Side-chain variants of a minibinder against a Bacillus DUF2247 family protein

The target is a DUF2247 family protein from Bacillus.

Target sequence: MLNLKDLKKEDINYNWKTIYIGIEERFFNISVLTDYAIELLEKGEESPLINDLAWDVSEDNIFNLMSEIKKQFFPDFEKDNPEWQREYRKLRYVYLSKVRGNTNDKRELLNKIASFYDSFGYPEDMVSLINYMPQKLFSTQESLLENFNTFLEEERIYLKN

Starting binder sequence: VYERWAEIQALYEEVLGIIEAQAEGDEEARRKAEELEQAMRRAERVFRLSIRLGMDLEELERHLQKFERKLERKRERWRERERRRRQ

Co-folded model of the target and the binder:
Amino acid sequence: MLNLKDLKKEDINYNWKTIYIGIEERFFNISVLTDYAIELLEKGEESPLINDLAWDVSEDNIFNLMSEIKKQFFPDFEKDNPEWQREYRKLRYVYLSKVRGNTNDKRELLNKIASFYDSFGYPEDMVSLINYMPQKLFSTQESLLENFNTFLEEERIYLKN
Amino acid sequence: VYERWAEIQALYEEVLGIIEAQAEGDEEARRKAEELEQAMRRAERVFRLSIRLGMDLEELERHLQKFERKLERKRERWRERERRRRQ
């Protein structure tokens, strides 16, 4: 799971859509709503919704709170919007960067990359990184790791532009 | 609101103590203690911000009462968990 510090470490900007999508796509724990609400309060932004998020986020009311966020800020926003995919790629980049930074063993790292692929809907742009997949070219542990490092650098360049 | 906040801080310490007493060899208890610590740090930050921003004190009191009731429920759950483990 990610937190807002993880995004800051990677110099990734975030807003309500990033937070909403991150919870929907299971990158964030629901406590991130409280963290974000606190940031907004620190900037002087206040509303009944922000106060509710600051004090009262739980598994019992998360569905209603998420619905209210969508209704207030982006009522027509759905997964088919290209902006959804961009926010997903931000969160994926931060997540995989964290996994790389926290994993010293190369085999374990490749296993964690494959676990992400399995858990996050088999993203087609990651197929060449997956250690249990047939590859068109000869592949080694080192070649898959090189592909992964290239993938992350390409994502970083895309997201910073 | 300060009197309520002082009561919340005391209750937090009690609840944290109850959970931590059950944390040896128990990953769920250890995780819940960490979550409670994080929740309390957030609550303290929100409390301080609410005062600085001039939130209506009656509204702030209602939020604090709600948070306190959450802690009271957590205290009861972990007291019962401890009692059942002794039996």

All structures and binding effects are computed rather than measured, and may be in error.

For the F47R variant, the predicted strength of binding falls. F47, on binder helix 2, rests against target W55, and arginine keeps that contact. A flexible, charged side chain is probably a poorer partner for the indole than a phenyl ring. The starting design remains the parent.

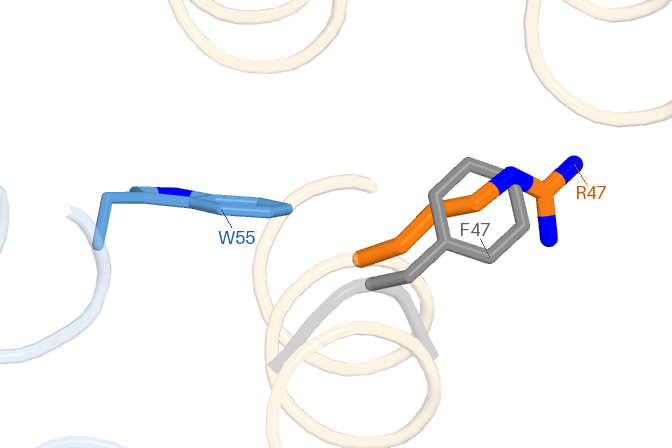
F47R beside target W55, with the old side chain in gray, the new one in orange and target residues in blue. Here and below, any dashes link polar atoms that lie close in one sampled model; the text goes by what most predictions agree on, which may be fewer bonds.

The next swap, S50N, is predicted to help binding. Serine at this helix 2 position only grazes target W55, whereas the longer asparagine hydrogen-bonds to target N51 and W55, a likely source of the gain. Binder L49 and H63 also pick up contacts with target L41 and D52, respectively, while binder R42 leaves target T34. S50N is carried forward.

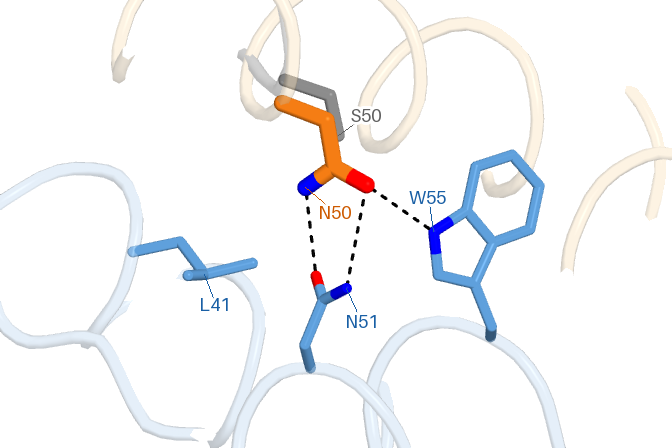
S50N with target L41, N51 and W55.

Relative to the parent, L53N strengthens the modelled association. Leucine, on helix 2, lies against target L41. Asparagine instead hydrogen-bonds to the backbone of that residue and to target E46, suggesting that an amide makes better use of the polar groups here. Binder R52 gains hydrogen bonds to the backbone of target L41 and E42. This variant becomes the parent.

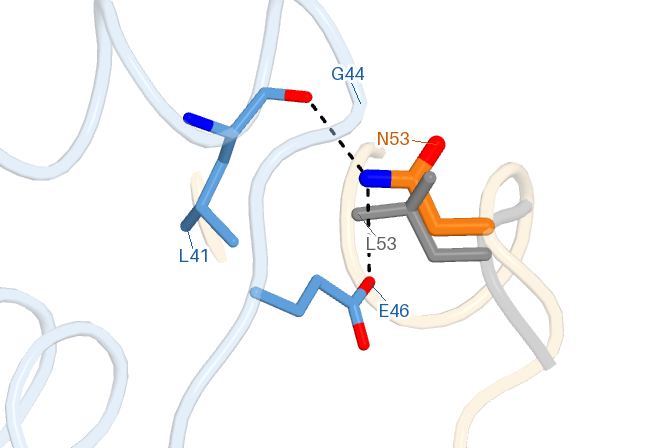
L53N with target L41, G44 and E46.

H63Y can be regarded as neutral for predicted binding. On helix 3, either ring sits against target N51 and W55. Tyrosine adds a hydrogen bond to target D52, but binder K70 loses its bond to the backbone of target W55, and these changes may offset each other. The swap is not kept.

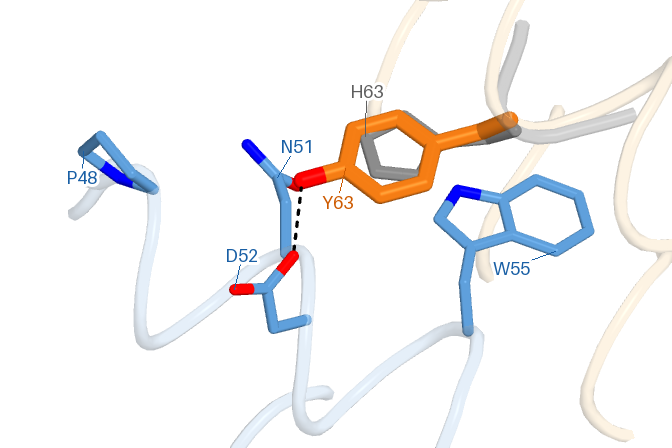
H63Y with target P48, N51, D52 and W55.

What V46F+F47Y produces is far weaker predicted binding. In helix 2 of the parent, V46 nestles among target I38, A54 and W55, with binder F47 against the same tryptophan. The variant cannot be placed reliably on the target, so its contacts offer no explanation. Crowding is plausible, but this pair alone cannot assign it to either swap.

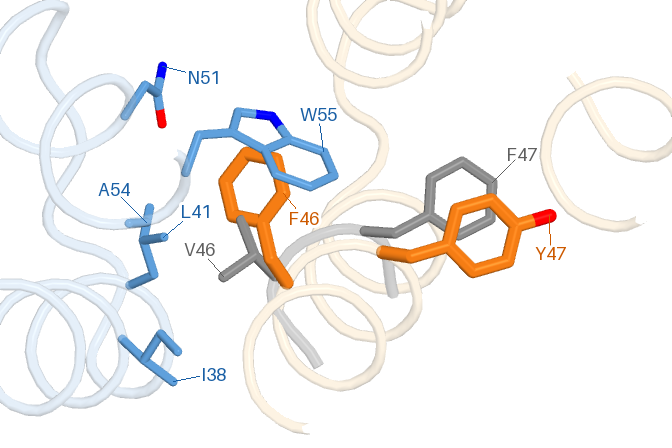
V46F+F47Y with target I38, L41, N51, A54 and W55.

For A43L+L49Y, both on helix 2, computed binding strength declines. Position 43 touches target W55 before and after. Y49 keeps the leucine's contact with target L41 but exchanges target E42 for a hydrogen bond to target E46. Meanwhile binder V46 leaves target I38, and binder N50 loses its hydrogen bond to target W55. The added bulk may unsettle the helix, though neither swap is tested alone.

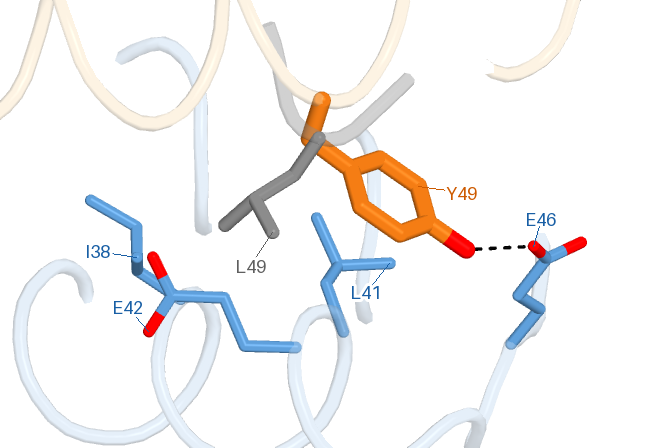
L49Y with target I38, L41, E42 and E46.

Consider H63R+L64M, which helps binding in the model. On helix 3, arginine retains the histidine's contacts with target N51 and W55, adding a hydrogen bond to the backbone of target N51 and a salt bridge to target D52. Methionine, like leucine, leans on target W55, and binder K66 gains a salt bridge to target D56. A positive charge plausibly suits this acidic patch, but the gain belongs to the pair. Both swaps enter the parent.

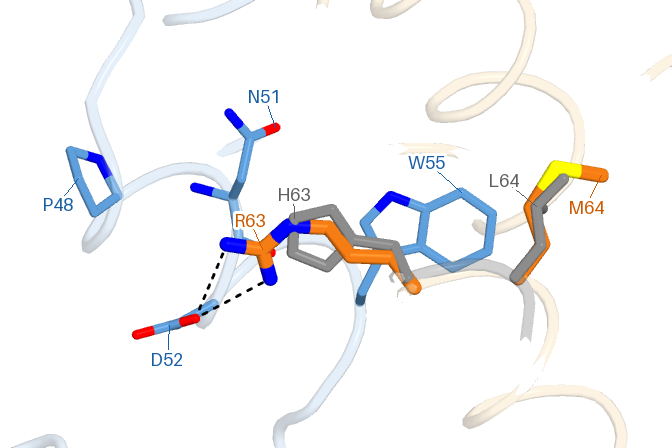
H63R+L64M with target P48, N51, D52 and W55.

Compared with this parent, N50H leaves the predicted association about the same. Histidine keeps the hydrogen bond to target W55, gives up the one to target N51 and touches target L41. Binder F47 parts from target W55, and binder N53 from target E46, at no evident net cost. The parent retains N50.

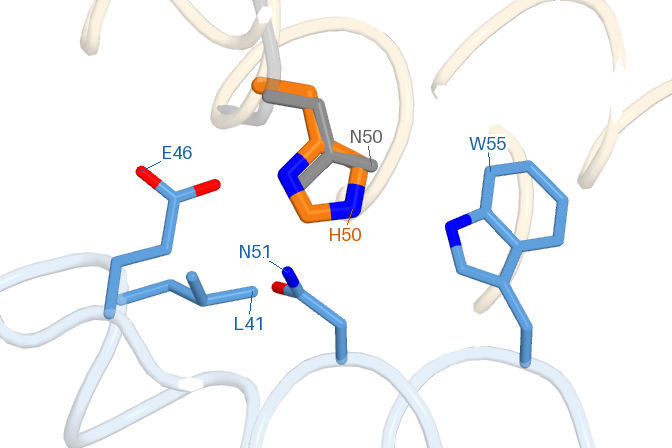
N50H with target L41, E46, N51 and W55.

R42K+R52V amounts to a neutral change in computed binding. On helix 2, lysine reproduces the arginine's contacts with target T34 and I38 and its salt bridge to target D35. V52 makes no lasting contact, so the bonds from binder R52 to the backbone of target L41 and E42 appear dispensable. Neither swap is adopted.

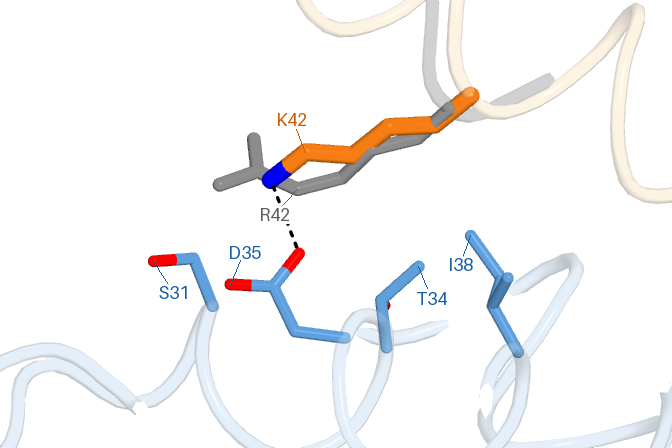
R42K with target S31, T34, D35 and I38.

R42Y+R63V yields weaker predicted binding. Tyrosine stays against target T34 and I38, with a hydrogen bond replacing the salt bridge to target D35. Valine still touches target N51 and W55 but loses the backbone hydrogen bond and the salt bridge to target D52. The loss of these polar contacts at position 63 is a plausible cause, although R63V is not isolated.

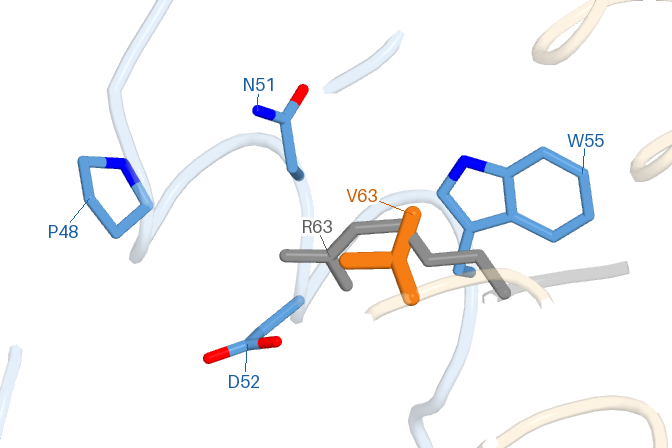
R63V with target P48, N51, D52 and W55.

For the R42N variant, the modelled strength of binding persists. Asparagine remains against target T34 and I38 without a salt bridge to target D35, suggesting that this charge pair contributes little. Binder L60 also loses contact with target W55. The parent is unchanged.

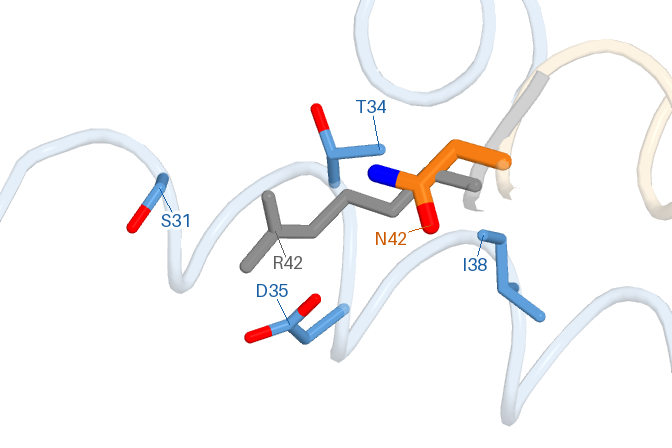
R42N with target S31, T34, D35 and I38.

Next is F67V, which makes little difference to predicted binding. Both side chains reach target W55 from helix 3, so a smaller hydrophobic group seems sufficient here. F67 stays in the parent.

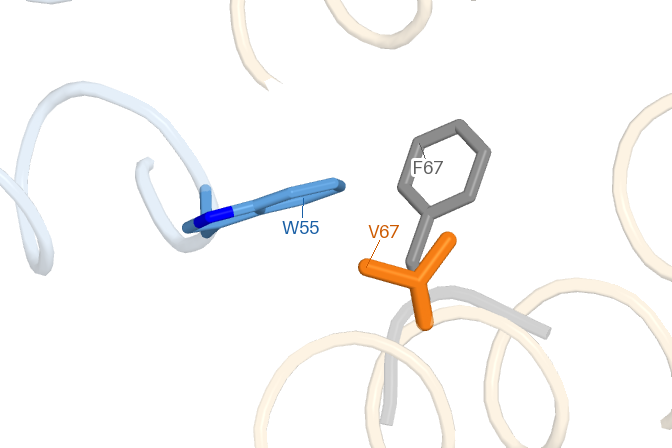
F67V with target W55.

Relative to the parent, N50G weakens the computed association. Glycine has no side chain to hydrogen-bond with target N51 or W55, and may also destabilize the helix. Binder F47 loses its contact with target W55, and binder N53 its bond to target E46. The neutral N50H variant shares those secondary losses, which points to position 50 itself.

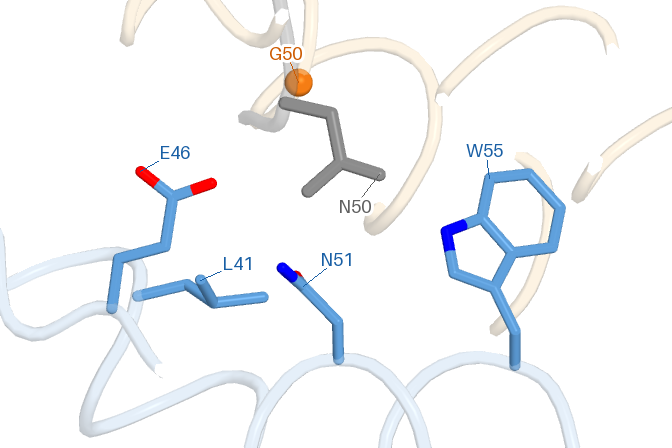
N50G with target L41, E46, N51 and W55.

L49K+K66R represents a large downgrade in predicted binding. K49 still touches target E42 but loses the leucine's contact with target L41, and binder R52 releases the target backbone. On helix 3, R66 keeps the salt bridge to target D56 without the lysine's close packing. Placing a charge beside the nonpolar target L41 may be costly, but the effects of the swaps cannot be separated.

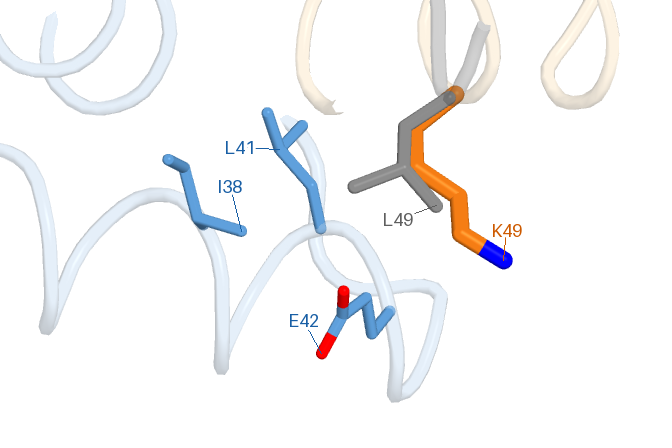
L49K with target I38, L41 and E42.

What N50Q produces is essentially unaltered binding in the model. The longer amide preserves the hydrogen bonds to target N51 and W55 and also reaches target L41. As with histidine, binder F47 and N53 lose their contacts with target W55 and E46, respectively. A hydrogen bond to target W55 distinguishes asparagine, histidine and glutamine from serine and glycine, and may be what this position needs. N50 is retained.

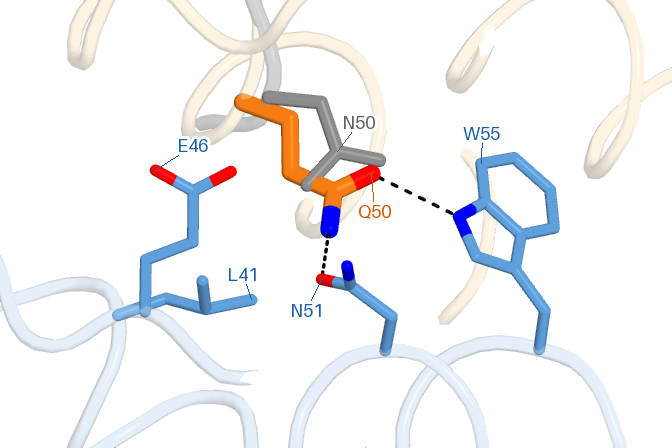
N50Q with target L41, E46, N51 and W55.

For the R42D variant, predicted binding strength holds. Aspartate still lies against target T34 and I38, but puts a negative charge near target D35 where arginine forms a salt bridge. Tolerance of this reversal suggests that charge matters little here. The swap is not kept.

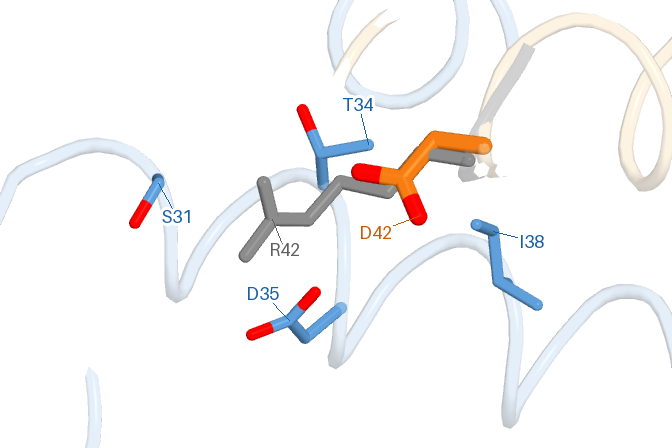
R42D with target S31, T34, D35 and I38.

Consider V46F alone, which greatly harms predicted binding. Phenylalanine keeps the valine's contacts with target I38, A54 and W55 and extends to target T34, while binder N53 separates from target E46. The ring is probably too large to let helix 2 seat properly. This swap could by itself account for the result of V46F+F47Y.

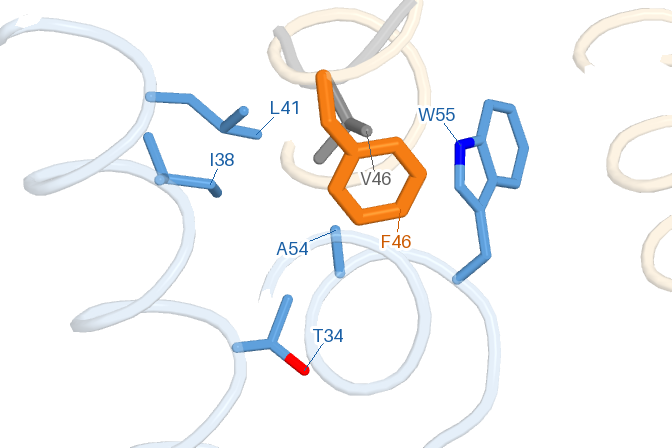
V46F with target T34, I38, L41, A54 and W55.

Against the parent, R42L does not appreciably alter the modelled association. Leucine touches target I38 but gives up target T34 and D35, and binder L60 leaves target W55. Position 42 again appears permissive, and the parent stands.

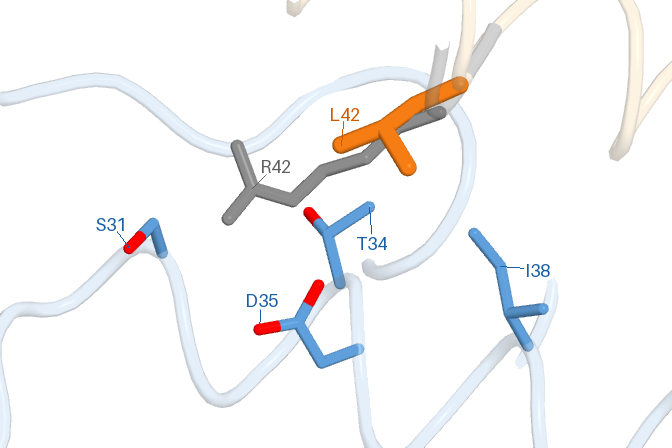
R42L with target S31, T34, D35 and I38.

The best design overall carries S50N+L53N+H63R+L64M. It is predicted to bind far better than the starting design, and its interface is modelled with confidence.

Final binder sequence: VYERWAEIQALYEEVLGIIEAQAEGDEEARRKAEELEQAMRRAERVFRLNIRNGMDLEELERRMQKFERKLERKRERWRERERRRRQ

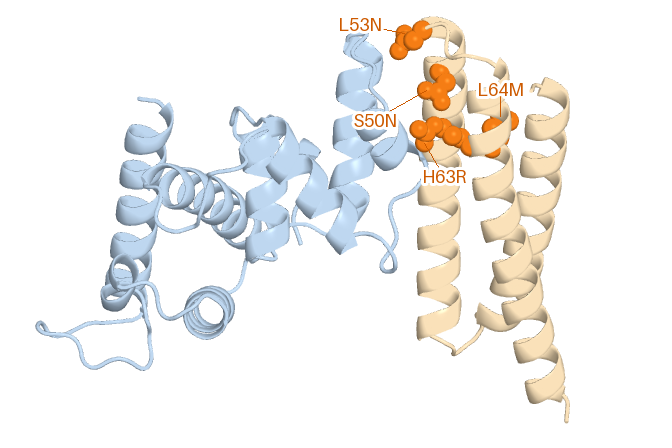
The final complex, with the target in pale blue, the binder in pale orange and side chains that differ from the start as orange spheres.

The predictions favor a binder that surrounds target W55 and covers the neighboring target I38, L41 and A54. On binder helix 2, this means a compact hydrophobic residue such as valine at 46, phenylalanine over arginine at 47, and probably leucine at 49. Position 50 favors a side chain able to hydrogen-bond to target W55, whether asparagine, glutamine or histidine, and position 53 favors asparagine, which reaches the target backbone. On binder helix 3, the favored pair is R63 with M64, in a setting where binder R63, K66 and K70 meet the acidic target D52 and D56.

Binder position 42 accepts varied chemistry, and positions 52 and 67 tolerate valine. The predictions most strongly disfavor phenylalanine at 46 and the L49K+K66R pair. They also argue against arginine at 47, glycine or serine at 50, and the A43L+L49Y and R42Y+R63V combinations.